User: The target is a MarR family winged helix-turn-helix transcriptional regulator from Actinomycetes.

Target sequence: MAQATKLPFGTALALAQRTLTAPLAAVLSTENLDMREWFTLNALGLRGSIRMEVITDLLATNGLDASAARNLVAGMENSGLIETRDSVVSLTQAGATRYTSLRERINQVTTRIFDQFDAERVETARSLLQEIADINPEDLTRRSVLAS

Starting binder sequence: SRVEEIIEDARREFEDMLEDLLEEYGIEDEDAREKARRIADSMYVNFLGAVVLAGFDDPDDNIEIVEELAEGYLDDGRDAVKYYLDYWLRQRNQ

Predicted structure:
Amino acid sequence: MAQATKLPFGTALALAQRTLTAPLAAVLSTENLDMREWFTLNALGLRGSIRMEVITDLLATNGLDASAARNLVAGMENSGLIETRDSVVSLTQAGATRYTSLRERINQVTTRIFDQFDAERVETARSLLQEIADINPEDLTRRSVLAS
Amino acid sequence: SRVEEIIEDARREFEDMLEDLLEEYGIEDEDAREKARRIADSMYVNFLGAVVLAGFDDPDDNIEIVEELAEGYLDDGRDAVKYYLDYWLRQRNQ
Repeated sequence: MAQATKLPFGTALALAQRTLTAPLAAVLSTENLDMREWFTLNALGLRGSIRMEVITDLLATNGLDASAARNLVAGMENSGLIETRDSVVSLTQAGATRYTSLRERINQVTTRIFDQFDAERVETARSLLQEIADINPEDLTRRSVLAS
Repeated sequence: SRVEEIIEDARREFEDMLEDLLEEYGIEDEDAREKARRIADSMYVNFLGAVVLAGFDDPDDNIEIVEELAEGYLDDGRDAVKYYLDYWLRQRNQ
């Protein structure tokens, strides 16, 4: 096939996800972190302290049952990255430093990727994806069932 | 279906890739093996998510795309596990 085919939206999104995931996974692996540990650090870095149940819910969305999620959290505590007090989890000072360093490395990667494109196009795409993410999935499910 | 076969084959390929790397690197440490497994598992789960996205607005089996995703995520997973094992060995040897 000599030229690119116009892909359906879902397919394009899936292939873009893979392209973006690869360099993220690479950076994390060289930092002794897996993706789910990063998701936990990032949530704490963006939100500050978070209740344990919110973290386990986040990890469940990423394929970990409650037991596995708590094991992951315990491992991060043992590594000195996070601490828990009265069921509220927060970054330690070392964890916050680690998060800031990782965020900077990841930002450098995303900058190299997104600088290849017009900034207005990138922002438009980001805004659209955020709007889609804000839709209540149950509203979409009702539409699919009714349309059949 | 063919898509379900590709998904099952990919699961086995991820498992084989992980075991091959652990044997090649000679990793006996249980914590290191578990971290490598979580890295591989995360990539397989991401592959599954991508398959769902690829089928969302094309309900027919899209075999070529699913095969492309399986191959790509396996390659990316292999690289990610190798990066970790290289890192782990460097730390241990210092």

All structures and changes in binding discussed here come from calculation, not experiment. What does Y73Q do to the binder?

Reply: Y73Q is strongly disfavored by the calculation. Y73, on the binder's third helix, hydrogen-bonds to target Q17 and the backbone of R18, and also lies against R18. With glutamine, no reliable complex is predicted. Glutamine can still form hydrogen bonds, so the ring's reach and broad surface are probably what it lacks.

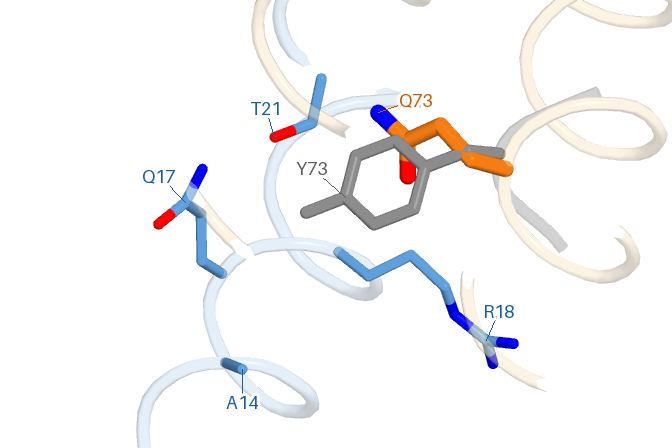
Y73Q beside target Q17, R18 and T21, with the old side chain in gray, the new one in orange and target residues in blue. Only one of the repeated predictions is pictured each time, with dashes for its possible hydrogen bonds; the text counts only contacts that most of the models share.

User: What about V45F together with Y84M?

Reply: The pair ranks higher and becomes the baseline. On the binder's second helix, V45 only grazes target R36, whereas F45 reaches target N62 and G63. On the third, M84 keeps the tyrosine's contact with target N32 but loses S29, which binder Y83 picks up. Binder S42 and N46 also gain contacts, while D57 loses a hydrogen bond. The ring's added packing is a plausible benefit, though neither substitution is isolated.

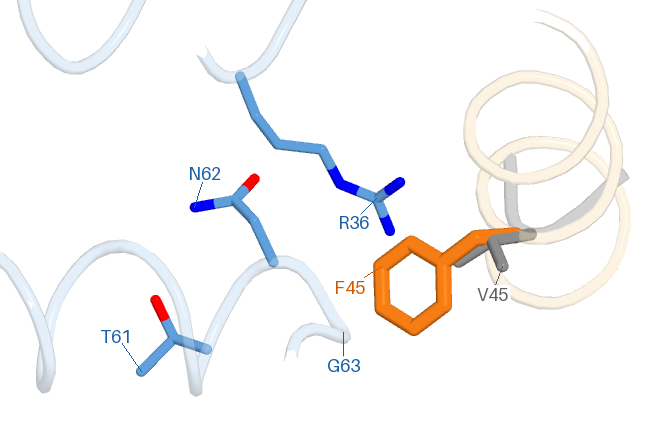
V45F with target R36, T61, N62 and G63.

User: How does A54N fare on that baseline?

Reply: It is predicted to be very damaging. Binder A54, on the second helix, sits lightly against target G10, T11 and A14, and the asparagine variant has no dependable placement on the target. Those faint contacts do not explain so large a drop.

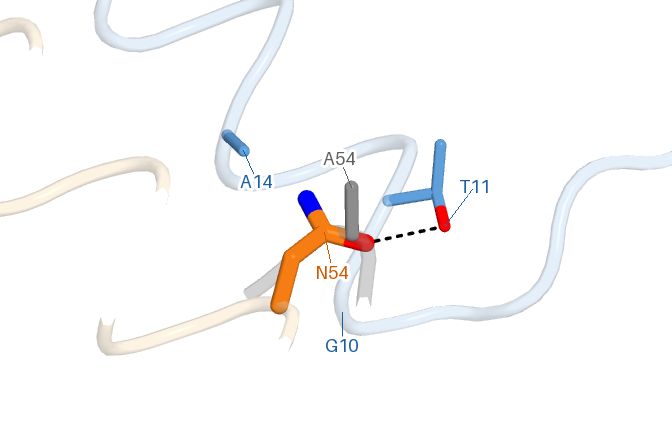
A54N with target G10, T11 and A14.

User: And A50V with D76G?

Reply: This variant ranks far lower and yields no trustworthy complex. Binder A50 rests on target A14, while D76 forms a salt bridge with target R18 and touches A22. Valine may crowd the close fit between two alanines, and glycine both removes the charge and tends to loosen a helix. Either could be responsible.

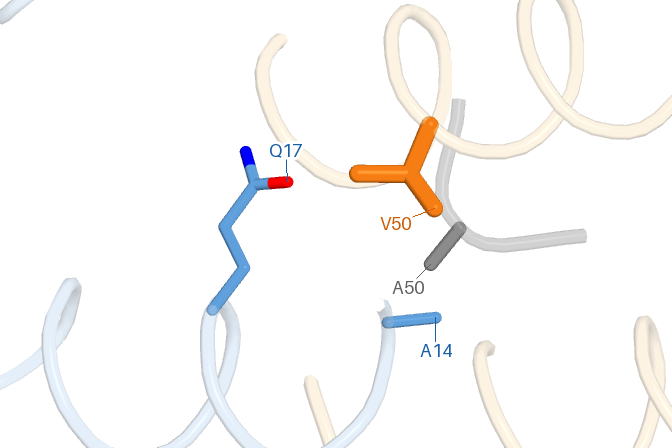
A50V with target A14 and Q17.

User: What happens with R38E and I39N?

Reply: The calculation heavily disfavors them. These neighbors on the binder's second helix both lie against target D34, and R38 forms salt bridges with D34 and E37. The variant cannot be placed with confidence. Glutamate facing two acidic residues would be expected to repel them, but the loss of isoleucine's nonpolar bulk may matter too.

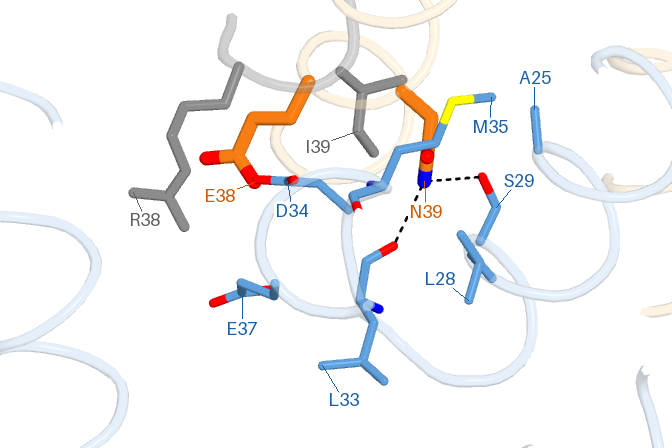
R38E and I39N with the surrounding target residues, including D34, M35 and E37.

User: Suppose the substitution is F45L.

Reply: F45L ranks lower, so phenylalanine stays. Leucine touches target R36 instead of N62 and G63, and binder S42 loses its own contact with R36. Both side chains are hydrophobic, which suggests that the longer, flatter ring is a better shape for reaching this patch.

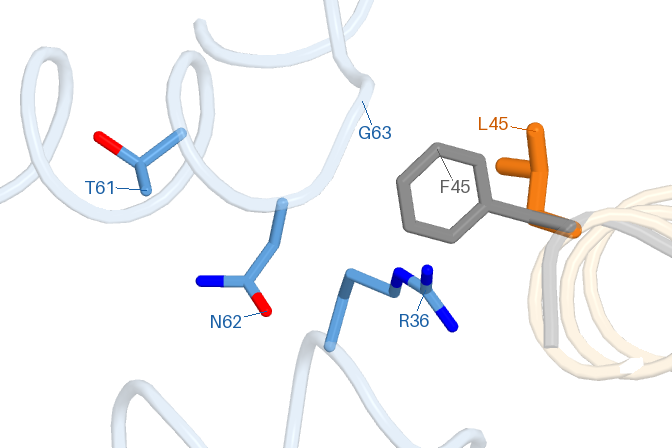
F45L with target R36, T61, N62 and G63.

User: How about A50I combined with D76Q?

Reply: The combination is predicted to be severely damaging, with no credible binding arrangement. Isoleucine adds branched bulk where binder A50 meets target A14. Glutamine suits a helix better than glycine does, but it cannot replace the salt bridge from D76 to target R18. Since both positions again change together, crowding and lost charge cannot be told apart.

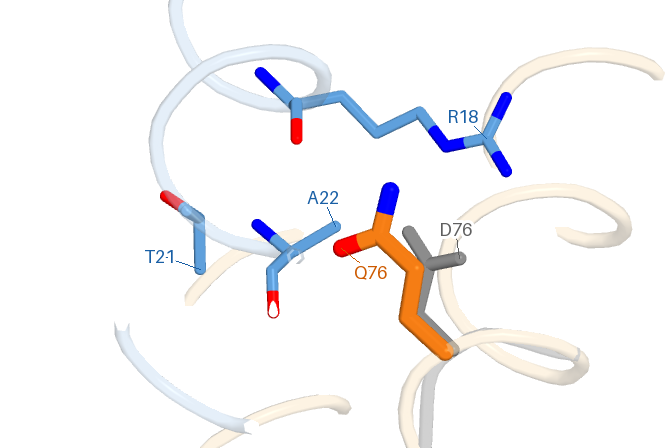
D76Q, laid onto the baseline's pose, with target R18, T21 and A22.

User: What do D41Y and A54N do together?

Reply: They are predicted to be tolerated, ranking about level with the baseline, which is retained. Binder D41 only brushes target R36 in the baseline, while Y41 lies against target G63 and hydrogen-bonds to its backbone. N54 now hydrogen-bonds to target T11. Because A54N alone ranks so poorly, the tyrosine appears to compensate, perhaps by supplying another anchor. Asparagine evidently can fit here in the model, depending on the rest of the binder.

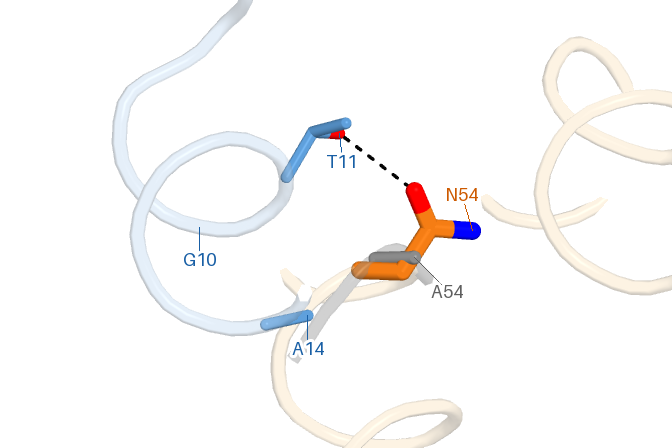
A54N in this pairing, with target G10, T11 and A14.

User: What is the effect of S42N?

Reply: It ranks far below the baseline. Binder S42, on the second helix, touches target R36, and with asparagine the prediction settles on no convincing complex. The larger side chain may lack room here, though that is only an inference from the serine's position.

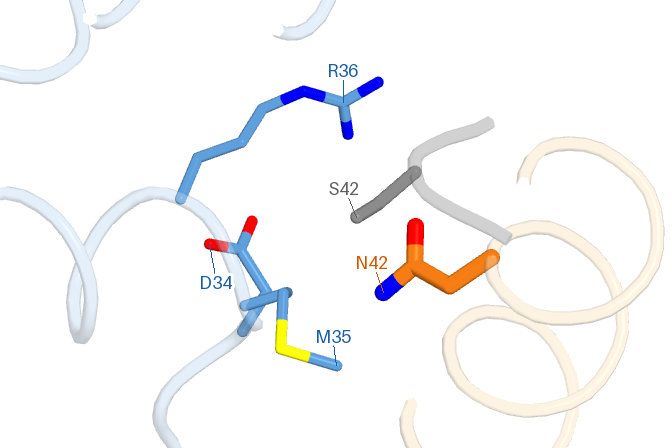
S42N with target D34, M35 and R36.

User: And G72D?

Reply: G72D is sharply disfavored by the calculation, leaving the binder's placement uncertain. The backbone of G72, on the third helix, hydrogen-bonds to target R18. An aspartate near an arginine might seem attractive, but glycine's lack of a side chain probably lets R18 come close, and aspartate could obstruct it.

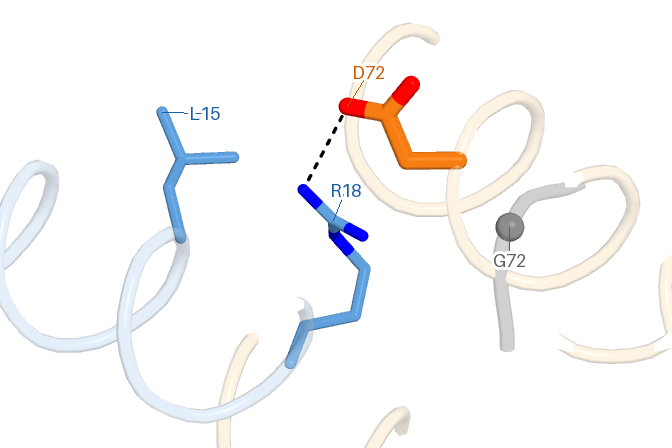
G72D with target L15 and R18.

User: Where does K35N with S42Y land?

Reply: Much lower in the ranking. Binder K35 forms a salt bridge with target E37 and a hydrogen bond to the backbone of N32. Asparagine still bonds to N32 but gives up the charge pair. Y42 touches target M35 instead of R36. Elsewhere, binder F45 gains target T61, while binder I39 loses D34 and D76 loses A22. The missing salt bridge and the bulk at position 42 are both plausible causes.

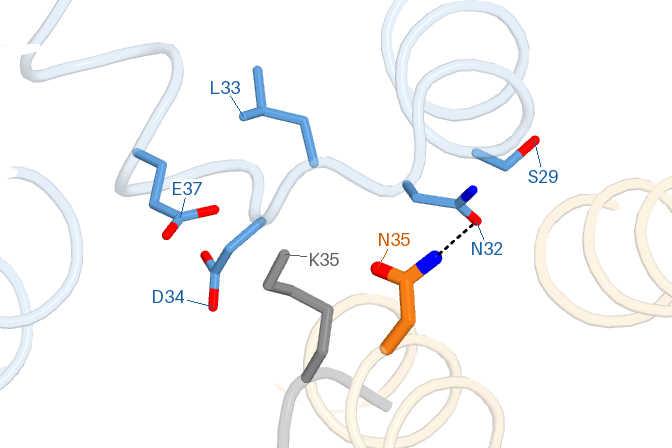
K35N with target N32, D34 and E37.

User: What about L53I and D76E?

Reply: Conservative as they look, together they are predicted to be highly damaging, and no reliable complex emerges. Binder L53 nestles against target L13 and A14, and isoleucine moves the branch closer to the backbone. Glutamate keeps the charge that D76 offers target R18 but extends it farther. Geometry seems to matter at one site or both, since preserving chemical character is not enough.

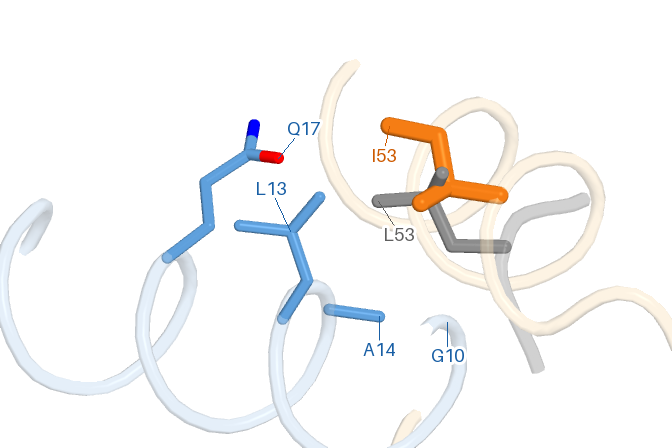
L53I with target G10, L13, A14 and Q17.

User: How does the binder respond to A54G with L69M?

Reply: Its rank falls steeply, and its position on the target becomes unclear. Glycine removes the methyl group that binder A54 holds near target G10, T11 and A14, and may weaken the second helix. On the third, methionine replaces the leucine resting on target L15 with a more flexible chain. The contacts do not reveal which matters more.

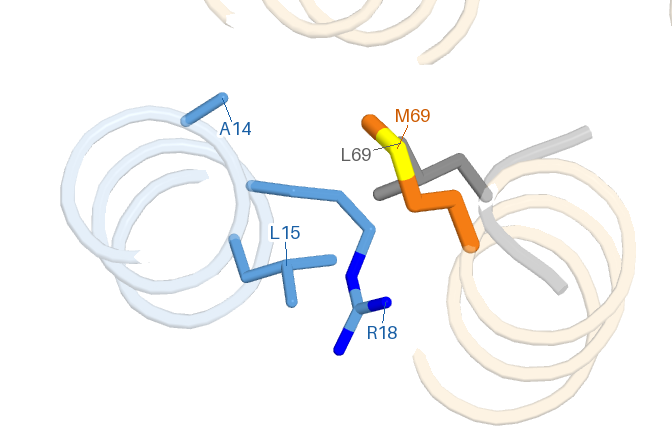
L69M with target A14, L15 and R18.

User: And I65E with L69E?

Reply: The calculation strongly disfavors this pair and finds no dependable complex. Binder I65 and L69 lie one turn apart on the third helix, against target T11 and L15 respectively. Two glutamates put like charges on a largely nonpolar contact surface, where shedding their water is likely to be costly.

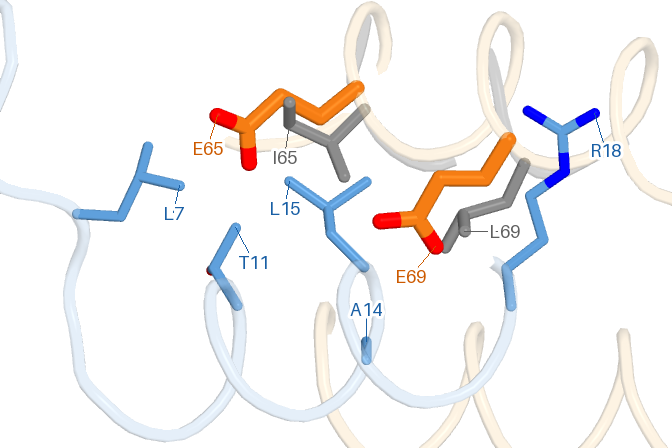
I65E and L69E, laid onto the baseline's pose, with target T11, A14, L15 and R18.

User: What does Y83H do?

Reply: Y83H ranks lower. Binder Y83, farther along the third helix, spreads across target A26, S29 and T30. Histidine keeps S29 and T30 but loses A26, so the smaller, more polar ring probably covers this stretch of target helix less well.

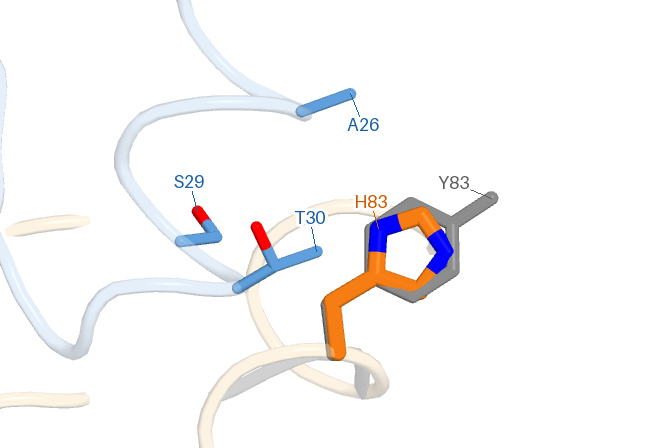
Y83H with target A26, S29 and T30.

User: What if F45L is paired with Y83S?

Reply: That is also disfavored by the calculation. Binder L45 touches target R36 and G63 but misses N62, and S83 retains only a faint contact with target S29. Binder M43 also loses target T21, and D76 loses A22. F45L already ranks lower by itself, so the serine's share is uncertain, though the result fits a preference for large rings at both sites.

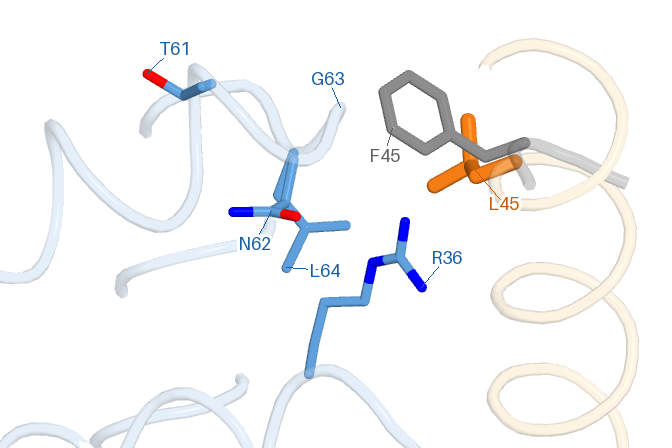
F45L in this pairing, with target R36, N62 and G63.

User: How does N46Q turn out?

Reply: N46Q is predicted to be advantageous and becomes the baseline. Binder N46, on the second helix, has a backbone hydrogen bond to target Q17. Glutamine keeps it, adds a side-chain hydrogen bond to Q17 and lies against target M35. The extra methylene presumably provides the reach. Nearby, binder D41 gains a salt bridge with target R36 and K35 gains packing against N32, while S42 loses its contact with R36.

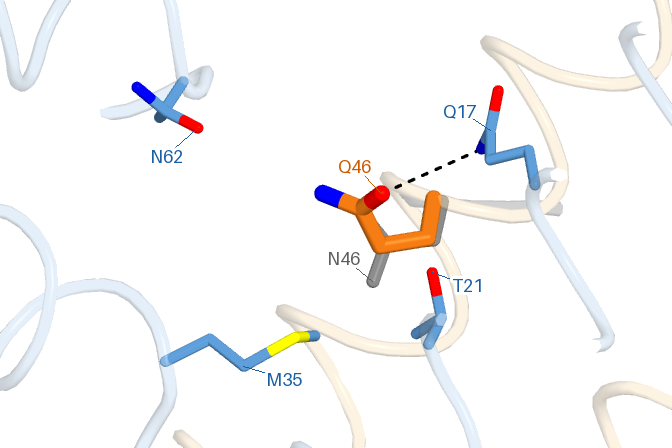
N46Q with target Q17, T21, M35 and N62.

User: What about L48K with G55T?

Reply: The calculation favors the pair, and both are carried forward. Neither position, on the binder's second helix, makes a lasting contact with the target before or after. Binder N62 gains a hydrogen bond to target T11, while binder D57 and M84 lose contacts with target P8 and S29 respectively. Any benefit is probably indirect, perhaps through the binder's own shape, but the contacts do not establish a cause or single out either substitution.

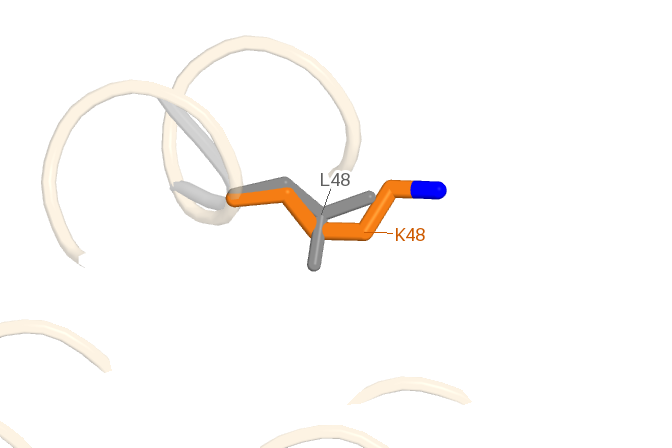
L48K, with no target residue close enough to be drawn.

User: Which design ranks highest overall?

Reply: The one from that round, carrying V45F, N46Q, L48K, G55T and Y84M. It ranks far above the starting binder, and its interface is predicted with confidence.

Final binder sequence: SRVEEIIEDARREFEDMLEDLLEEYGIEDEDAREKARRIADSMYFQFKGAVVLATFDDPDDNIEIVEELAEGYLDDGRDAVKYMLDYWLRQRNQ

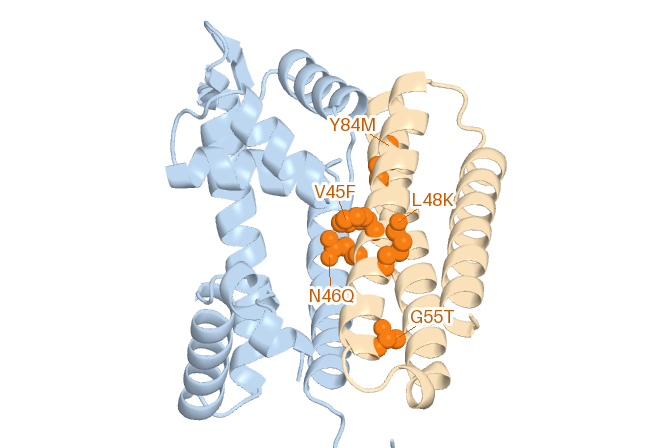
The final complex, with the target in pale blue, the binder in pale orange and the side chains that differ from the start as orange spheres.

User: What does this target want from a binder?

Reply: The predictions favor two helices that combine close nonpolar packing with well-placed polar groups. Around target Q17 and R18, they favor binder Y73 for its ring and hydrogen bond, glutamine at 46 for its reach, and glycine at 72 for the room it seems to leave. Large aromatic side chains are also preferred at 45, against target N62 and G63, and at 83, across target A26, S29 and T30.

The modelled interface also rests on complementary charges: binder K35 and R38 face target D34 and E37, D41 meets R36, and D76 meets R18. Nonpolar binder L53, I65 and L69 cover the target helix from T11 to L15, with small A50 and A54 alongside. The case for most of these individual residues is less certain, because they change mainly in pairs.

The calculations argue against shrinking the rings at 45, 73 and 83 or enlarging S42 and G72. More tentatively, they discourage bulk at 50, removing or reversing the paired charges, and placing acidic groups on the nonpolar patch. Positions away from the target, such as 48 and 55, can also affect predicted binding.